Mutations in a minibinder against a Pseudomonadota globin domain-containing protein

The target is a globin domain-containing protein from Pseudomonadota.

Target sequence: MLTHEQEKLINATAPVVAEHLNAITQRFYPLMFTRYPEVKPLFNEVHQQSGGQPRALANAVLAYVQLRSNPAQARATLDIVVSKHVSLGILPEQYPIVGECLLAAIGEVLGEAVTSEIADAWGALYNELAALLIDLEDPALP

Starting binder sequence: MSKSSEEIREELIELIRIMLEEYSRIFYELLENGEVNEKERPGFHFDFPLDVFFASVLIYANQ

Backbone model:
């Protein structure tokens, strides 16, 4: 759970993190593959060639824009289309791997701009998002 | 106007649900076309937590 102070730090630093998302991504994958070579086979050539990841991200950005400008339409679309929980197949123990490497990449790219308190705040946000993802993938829950 | 922490959290949950559906729709489309198989599901979605994190960064950066 984020503290009020952590939310303030996230709000204050989110614009600079957003400006460097591409650089953070470019450091994230080498860090992860070096620290956790066992996950590298998960990133096979079919996944990259199919364009699934770039299409999903582009659609997520479009959905976010639609949600902000027309929330009733976005929810109506979801009510019509989504009728079942869909498993991503990601193991719970893999979420900490992403979080560790993501924070390391943020620290490497942003350097001194990221204090330990700022890193802790972004780590707390990631852990909350990971918990939400795990809960949303549980087929026993609505 | 500025958004409360609760409003931001509700936007994130809704965006995550939309992203879950889009990733599923795309995966099942590829599955039907024979471009992936069910054993490849974890690999196809492994980047999803990163995408959710980046979506959250954009939400916080744009309020």
């Amino acid at each position: 759970m984020l503290t009020h102070e952590q939310e303030k730090l996230i709000n204050a630093t989110a614009p600079v993190v957003a400006e460097h998302l591409n650089a953070i991504t470019q450091r994230f994958y080498p860090l992860m593959f070096t620290r956790y070579p066992e996950v590298k086979p998960l990133f096979n050539e079919v996944h990259q060639q199919s364009g699934g990841q770039p299409r999903a991200l582009a659609n997520a950005v479009l959905a976010y824009v639609q949600l902000r400008s027309n929330p009733a339409q976005a929810r109506a679309t979801l009510d019509i289309v989504v009728s079942k929980h869909v498993s991503l197949g990601i193991l719970p123990e893999q979420y900490p791997i992403v979080g560790e490497c993501l924070l390391a990449a943020i620290g490497e790219v942003l350097g001194e701009a990221v204090t330990s308190e700022i890193a802790d705040a972004w780590g707390a946000l990631y852990n909350e998002l990971a918990a939400l993802l795990i809960d949303l993938e549980d087929p026993a829950l609505p | 106007m500025s958004k409360s922490s609760e409003e931001i959290r509700e936007e994130l949950i809704e965006l995550i649900r939309i992203m879950l559906e889009e990733y599923s729709r795309i995966f099942y489309e590829l599955l039907e076309n024979g471009e992936v198989n069910e054993k490849e599901r974890p690999g196809f979605h492994f980047d999803f937590p990163l995408d959710v994190f980046f979506a959250s960064v954009l939400i916080y950066a744009n309020q």

All structures and changes in binding described here come from computation, and none has been measured.

1. E29→F, in helix 1 of the starting binder, is predicted to bind more weakly. In the parent, E29 forms a salt bridge with target R55, whereas the uncharged phenylalanine finds no lasting partner. The binder also shifts, and its S5 loses a hydrogen bond to target E7. The missing charge pair is a likely cause, and the starting design remains the parent.

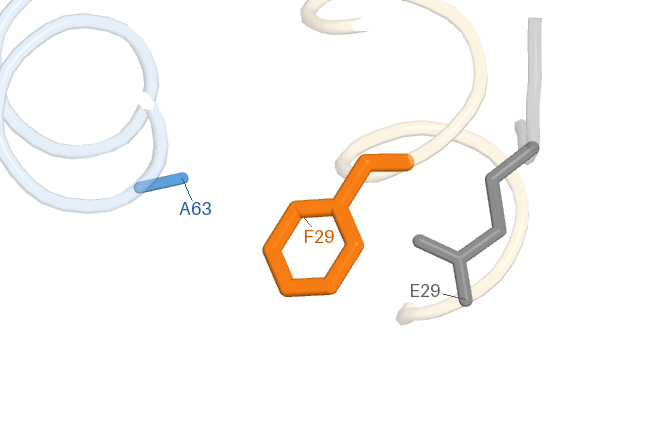
E29→F with target A63, the parent overlaid on the new pose; the old side chain is gray, the new one orange and target residues blue. Dashes in these pictures mark polar contacts in a single prediction; the text follows the consensus of the predictions, so the two can differ.

2. S24→L brings a large predicted loss. The serine in helix 1 rests against target V86, but the leucine makes no stable contact. Binder L20 loses its packing against target L88, and binder H45 its hydrogen bond to that residue's backbone. A bulkier side chain may disturb the fit around this target loop, and the mutation is dropped.

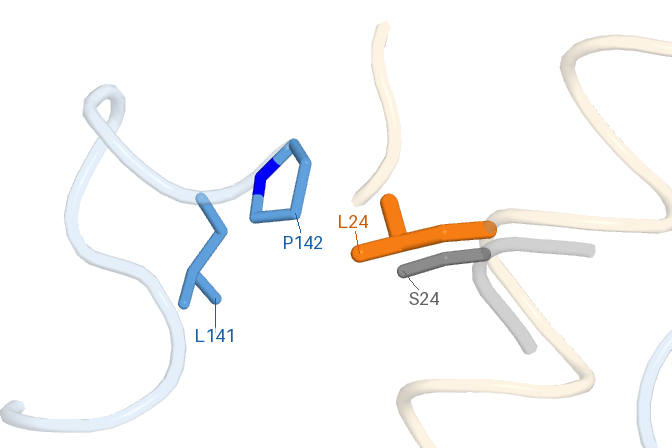
S24→L with target L141 and P142, the parent overlaid on the new pose.

3. With L30→F, the modelled interface deteriorates sharply. L30, in helix 1, only grazes target S50, and the phenylalanine design cannot be placed reliably on the target. So slight an original contact does not explain the size of the loss. The parent keeps its leucine.

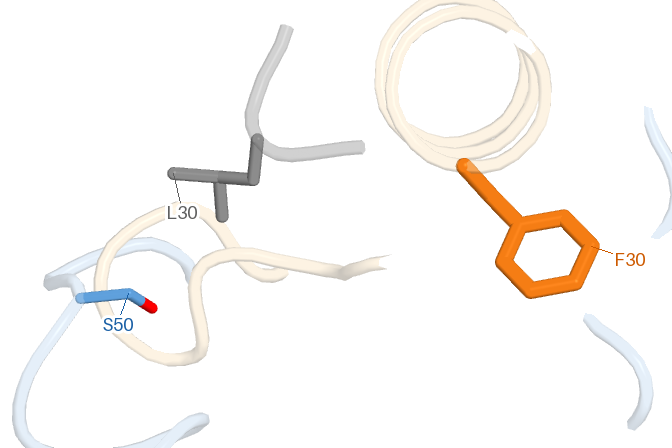
L30→F, superimposed on the parent's pose, with target S50.

4. The predicted effect of I26→L is negative. The isoleucine in helix 1 lies against target R55 and A56, and the leucine holds neither contact. The binder moves, with its I18 leaving target L78 and its M19 leaving target A60. Since the two side chains match in size and are both hydrophobic, their different branching probably matters here. The parent is unchanged.

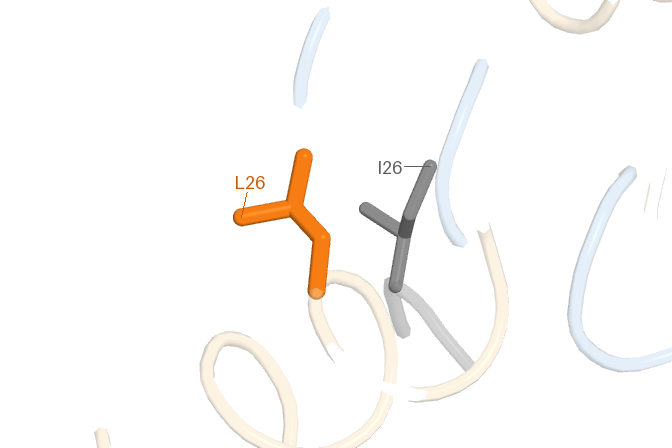
I26→L, the parent overlaid on the new pose, with no target residue near enough to draw.

5. L50→K is predicted to diminish binding greatly. In the parent, this helix 2 leucine sits among target F28, Y29 and L102, while the lysine design has no dependable binding pose. Burying a charge among aromatic and aliphatic side chains is usually costly, which is the likely difficulty. L50 is retained.

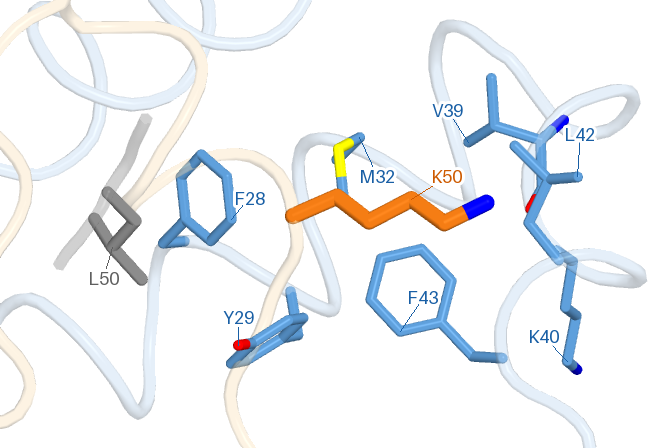
L50→K, superimposed on the parent's pose, with target F28, Y29, M32 and F43 among the residues drawn.

6. The F48→Y design is predicted to bind far more weakly. F48, in helix 2, contacts target L88 and L133, and with tyrosine the binder's placement becomes uncertain. The only addition is a hydroxyl, so this leucine-lined site may lack either the room or a hydrogen-bond partner for it. The mutation is not kept.

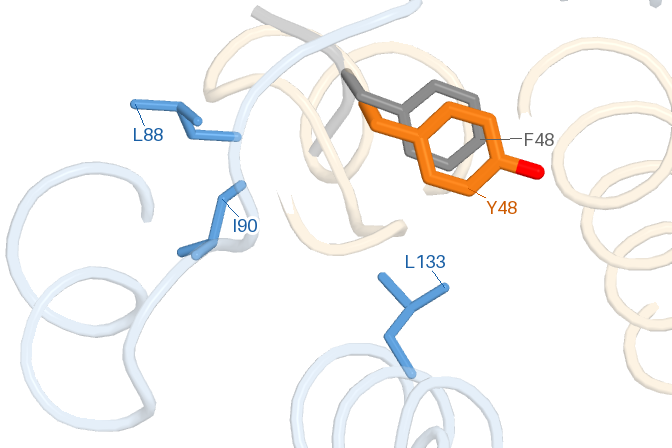
F48→Y with target L88, I90 and L133.

7. I26→Q gives a predicted gain. Where the isoleucine lies against target R55 and A56, the glutamine only brushes R55. Elsewhere, binder L15 gains contact with target L67, and binder M19 with target A63. Binder Y23 trades packing on target A56 for a hydrogen bond to N59, while binder L58 loses target L21. Leucine also gives up the contacts at position 26, yet fares worse, so the benefit may come from the way helix 1 settles with a polar residue here. This design becomes the parent.

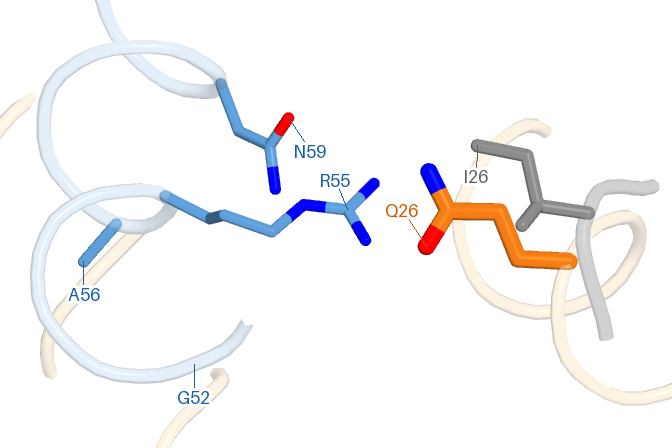
I26→Q with target G52, R55, A56 and N59.

8. For F53→Y, the predicted effect is strongly negative. F53 reaches from helix 2 into a pocket formed by target L102, I106, W122, Y126 and L129. The tyrosine design yields no trustworthy model of the complex. Its hydroxyl would probably crowd this hydrophobic pocket or be buried without a partner, and the parent stays as it is.

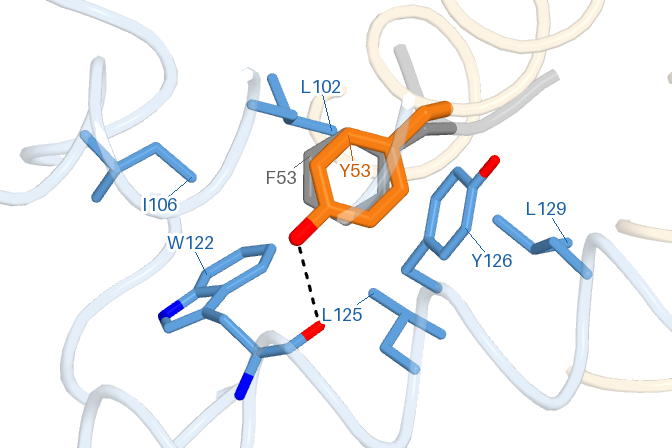
F53→Y with target L102, I106, W122, L125, Y126 and L129.

9. The modelled interface deteriorates greatly with F46→T. The parent's ring, in helix 2, is surrounded by target M32, V39, L42, F43, Q94, I97 and V98. Threonine touches target L42, F43 and I90 and hydrogen-bonds to the L42 backbone, but the binder shifts and its L15 and I18 lose contact with target A63. The new hydrogen bond apparently cannot make up for the ring's broad packing. F46 stays.

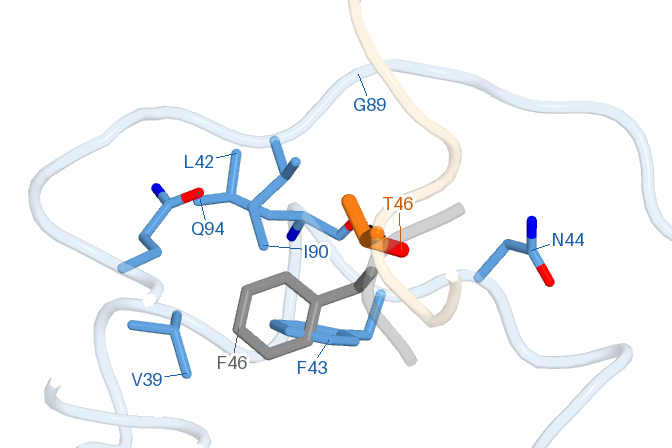
F46→T with target V39, L42, F43, N44, G89, I90 and Q94.

10. S56→Q produces a large predicted loss. The small helix 2 serine sits against target L129, and the glutamine design finds no reliable position on the target. There may be too little space between the helices for a longer side chain. The mutation is discarded.

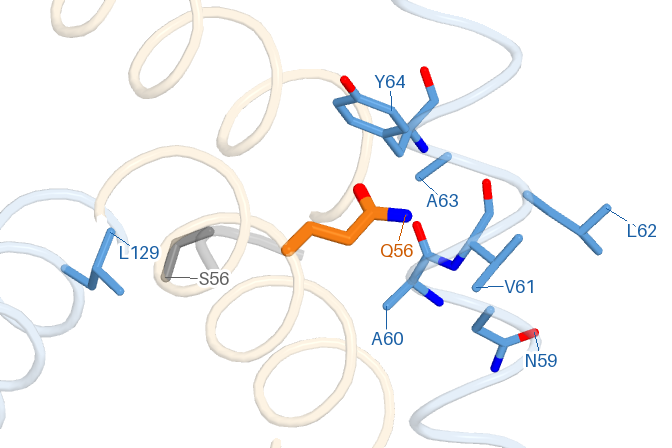
S56→Q, superimposed on the parent's pose, with target N59 through Y64 and L129.

11. F53→V is predicted to weaken binding severely. It removes the ring that contacts target L102, I106, W122, Y126 and L129, and no convincing pose results. Valine is hydrophobic but probably too short to fill this pocket, and its β-branching is also less suited to a helix. The parent keeps F53.

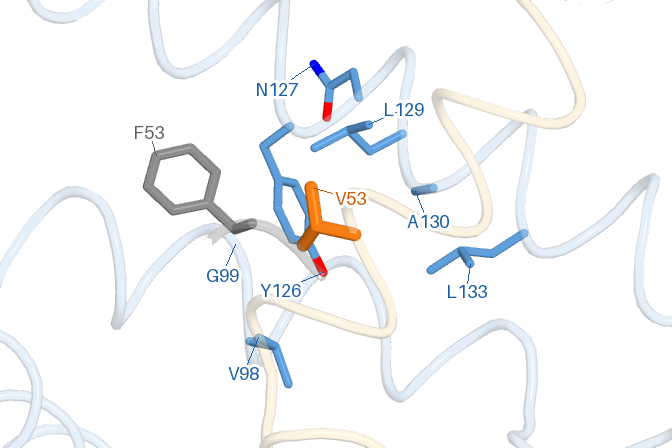
F53→V, superimposed on the parent's pose, with target residues including V98, Y126, L129 and L133.

12. With F53→I, the design is predicted to bind much more weakly. Its position on the target is again unresolved, so there are no new contacts to compare with those of the ring. Isoleucine's extra carbon over valine does not restore the fit. Together with the tyrosine result, this suggests that the pocket prefers a large, flat side chain with no polar tip. The parent is unchanged.

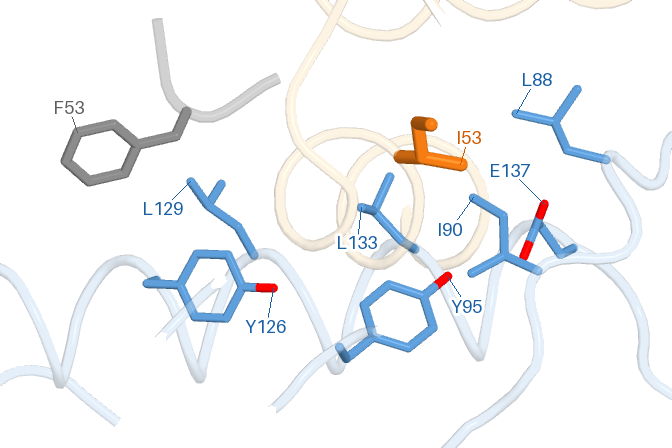
F53→I, superimposed on the parent's pose, with target residues including Y95, Y126, L129 and L133.

13. F46→R has a negative predicted effect. Of the ring's partners, arginine keeps only target F43. It adds a hydrogen bond to target H47 but brings its positive charge close to target R55, and binder D47 stops packing against target Y29. As with threonine, lost hydrophobic packing is the likely cost, here perhaps with charge repulsion too. The mutation is not carried forward.

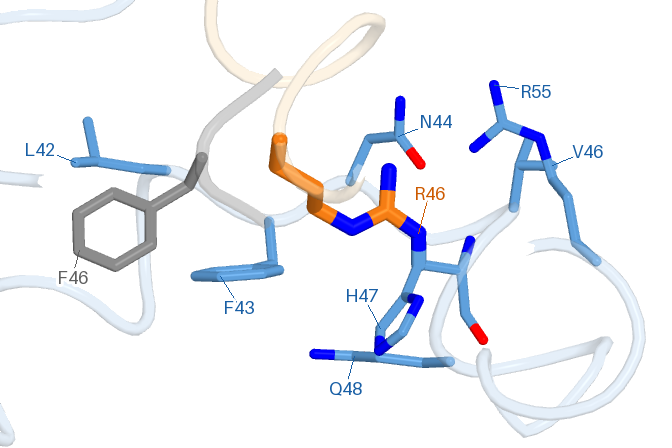
F46→R with target L42, F43, N44, V46, H47, Q48 and R55.

14. P49→L is predicted to boost binding. The helix 2 proline contacts target I90, Y95, Y126 and L133; leucine keeps I90 and Y95 and exchanges the others for V98. Binder L20 gains target L133, and binder E40 gains target L42 and N44, although binder R41 lets go of target S87 and L88. Leucine may suit this hydrophobic patch better, and it supplies the backbone NH that proline lacks, which could steady the helix. This design, which also carries Q26, becomes the parent.

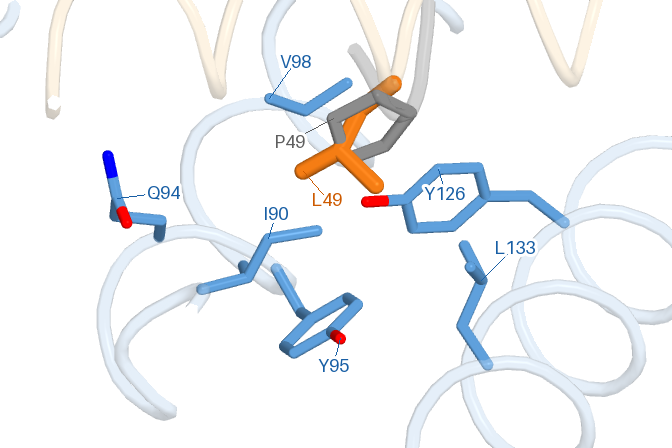
P49→L with target I90, Q94, Y95, V98, Y126 and L133.

15. S56→P leads to a predicted loss. Proline touches target L129 just as serine does, so the local contact does not explain the result. Farther away, binder E21 gains a salt bridge with target K84, while binder S5, I18 and M19 lose target E7, A74 and A63, respectively. Proline may distort helix 2 and thereby change how helix 1 sits. The parent retains S56.

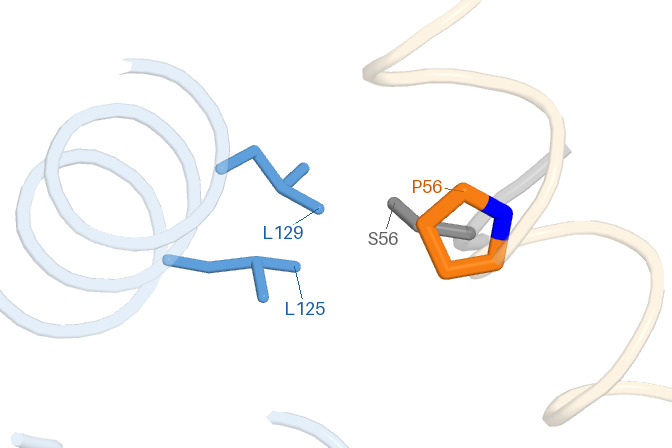
S56→P with target L125 and L129.

16. L20→R is predicted to diminish binding. The helix 1 leucine nestles against target L88, L133, L136 and E137. Arginine replaces that packing with a salt bridge to E137 and a hydrogen bond to the L136 backbone, while binder R9 loses its salt bridge with target E128. The new polar contacts seem to be worth less than what is given up, and the mutation is dropped.

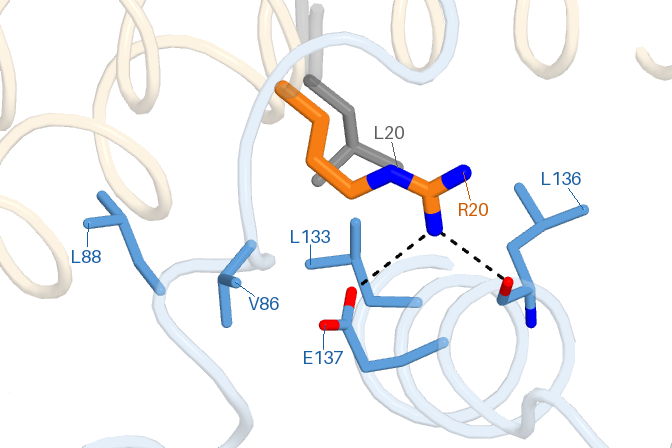
L20→R with target V86, L88, L133, L136 and E137.

The best design overall is design 14, which carries I26→Q and P49→L. It is predicted to bind far more tightly than the starting binder, and its interface is modelled with confidence.

Final binder sequence: MSKSSEEIREELIELIRIMLEEYSRQFYELLENGEVNEKERPGFHFDFLLDVFFASVLIYANQ

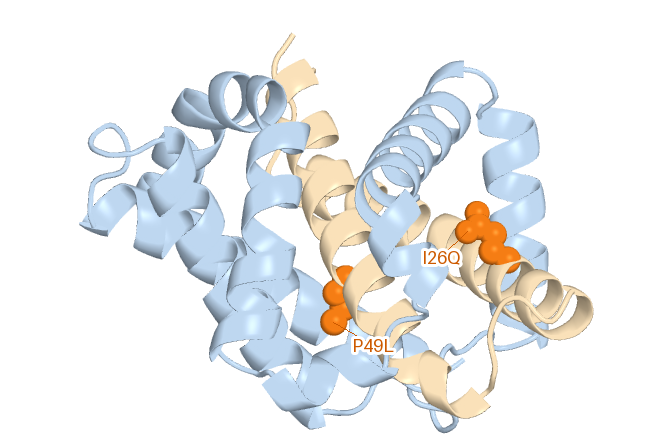
The final complex, with the target in pale blue, the binder in pale orange and the side chains from I26→Q and P49→L as orange spheres.

Against this target, the predictions favor a binder whose helix 2 fills hydrophobic sites with closely fitting nonpolar side chains. Phenylalanine is preferred at binder position 46, against target M32, V39 and F43; at 48, against target L88 and L133; and at 53, in the pocket around target W122. Leucine suits position 49, beside target Y95 and V98, and position 50, beside target F28 and Y29. At 56, a small serine does better than glutamine or proline. Hydrogen bonds from binder H45 to target L88 and Q94, and from binder D47 to target Y29 and H47, accompany this core, though no mutation tests them directly.

On binder helix 1, the predictions favor leucine at 20, a small serine at 24 and a polar glutamine at 26, with E29 and L30 preferred over phenylalanine. They argue against positive charges at 20, 46 and 50, hydroxyls on the rings at 48 and 53, smaller side chains at 46 and 53, extra bulk at 24 and 56, and proline at 49 or 56. Where a mutation trades extensive hydrophobic packing for a hydrogen bond or salt bridge, as at 20 and 46, weaker binding is predicted.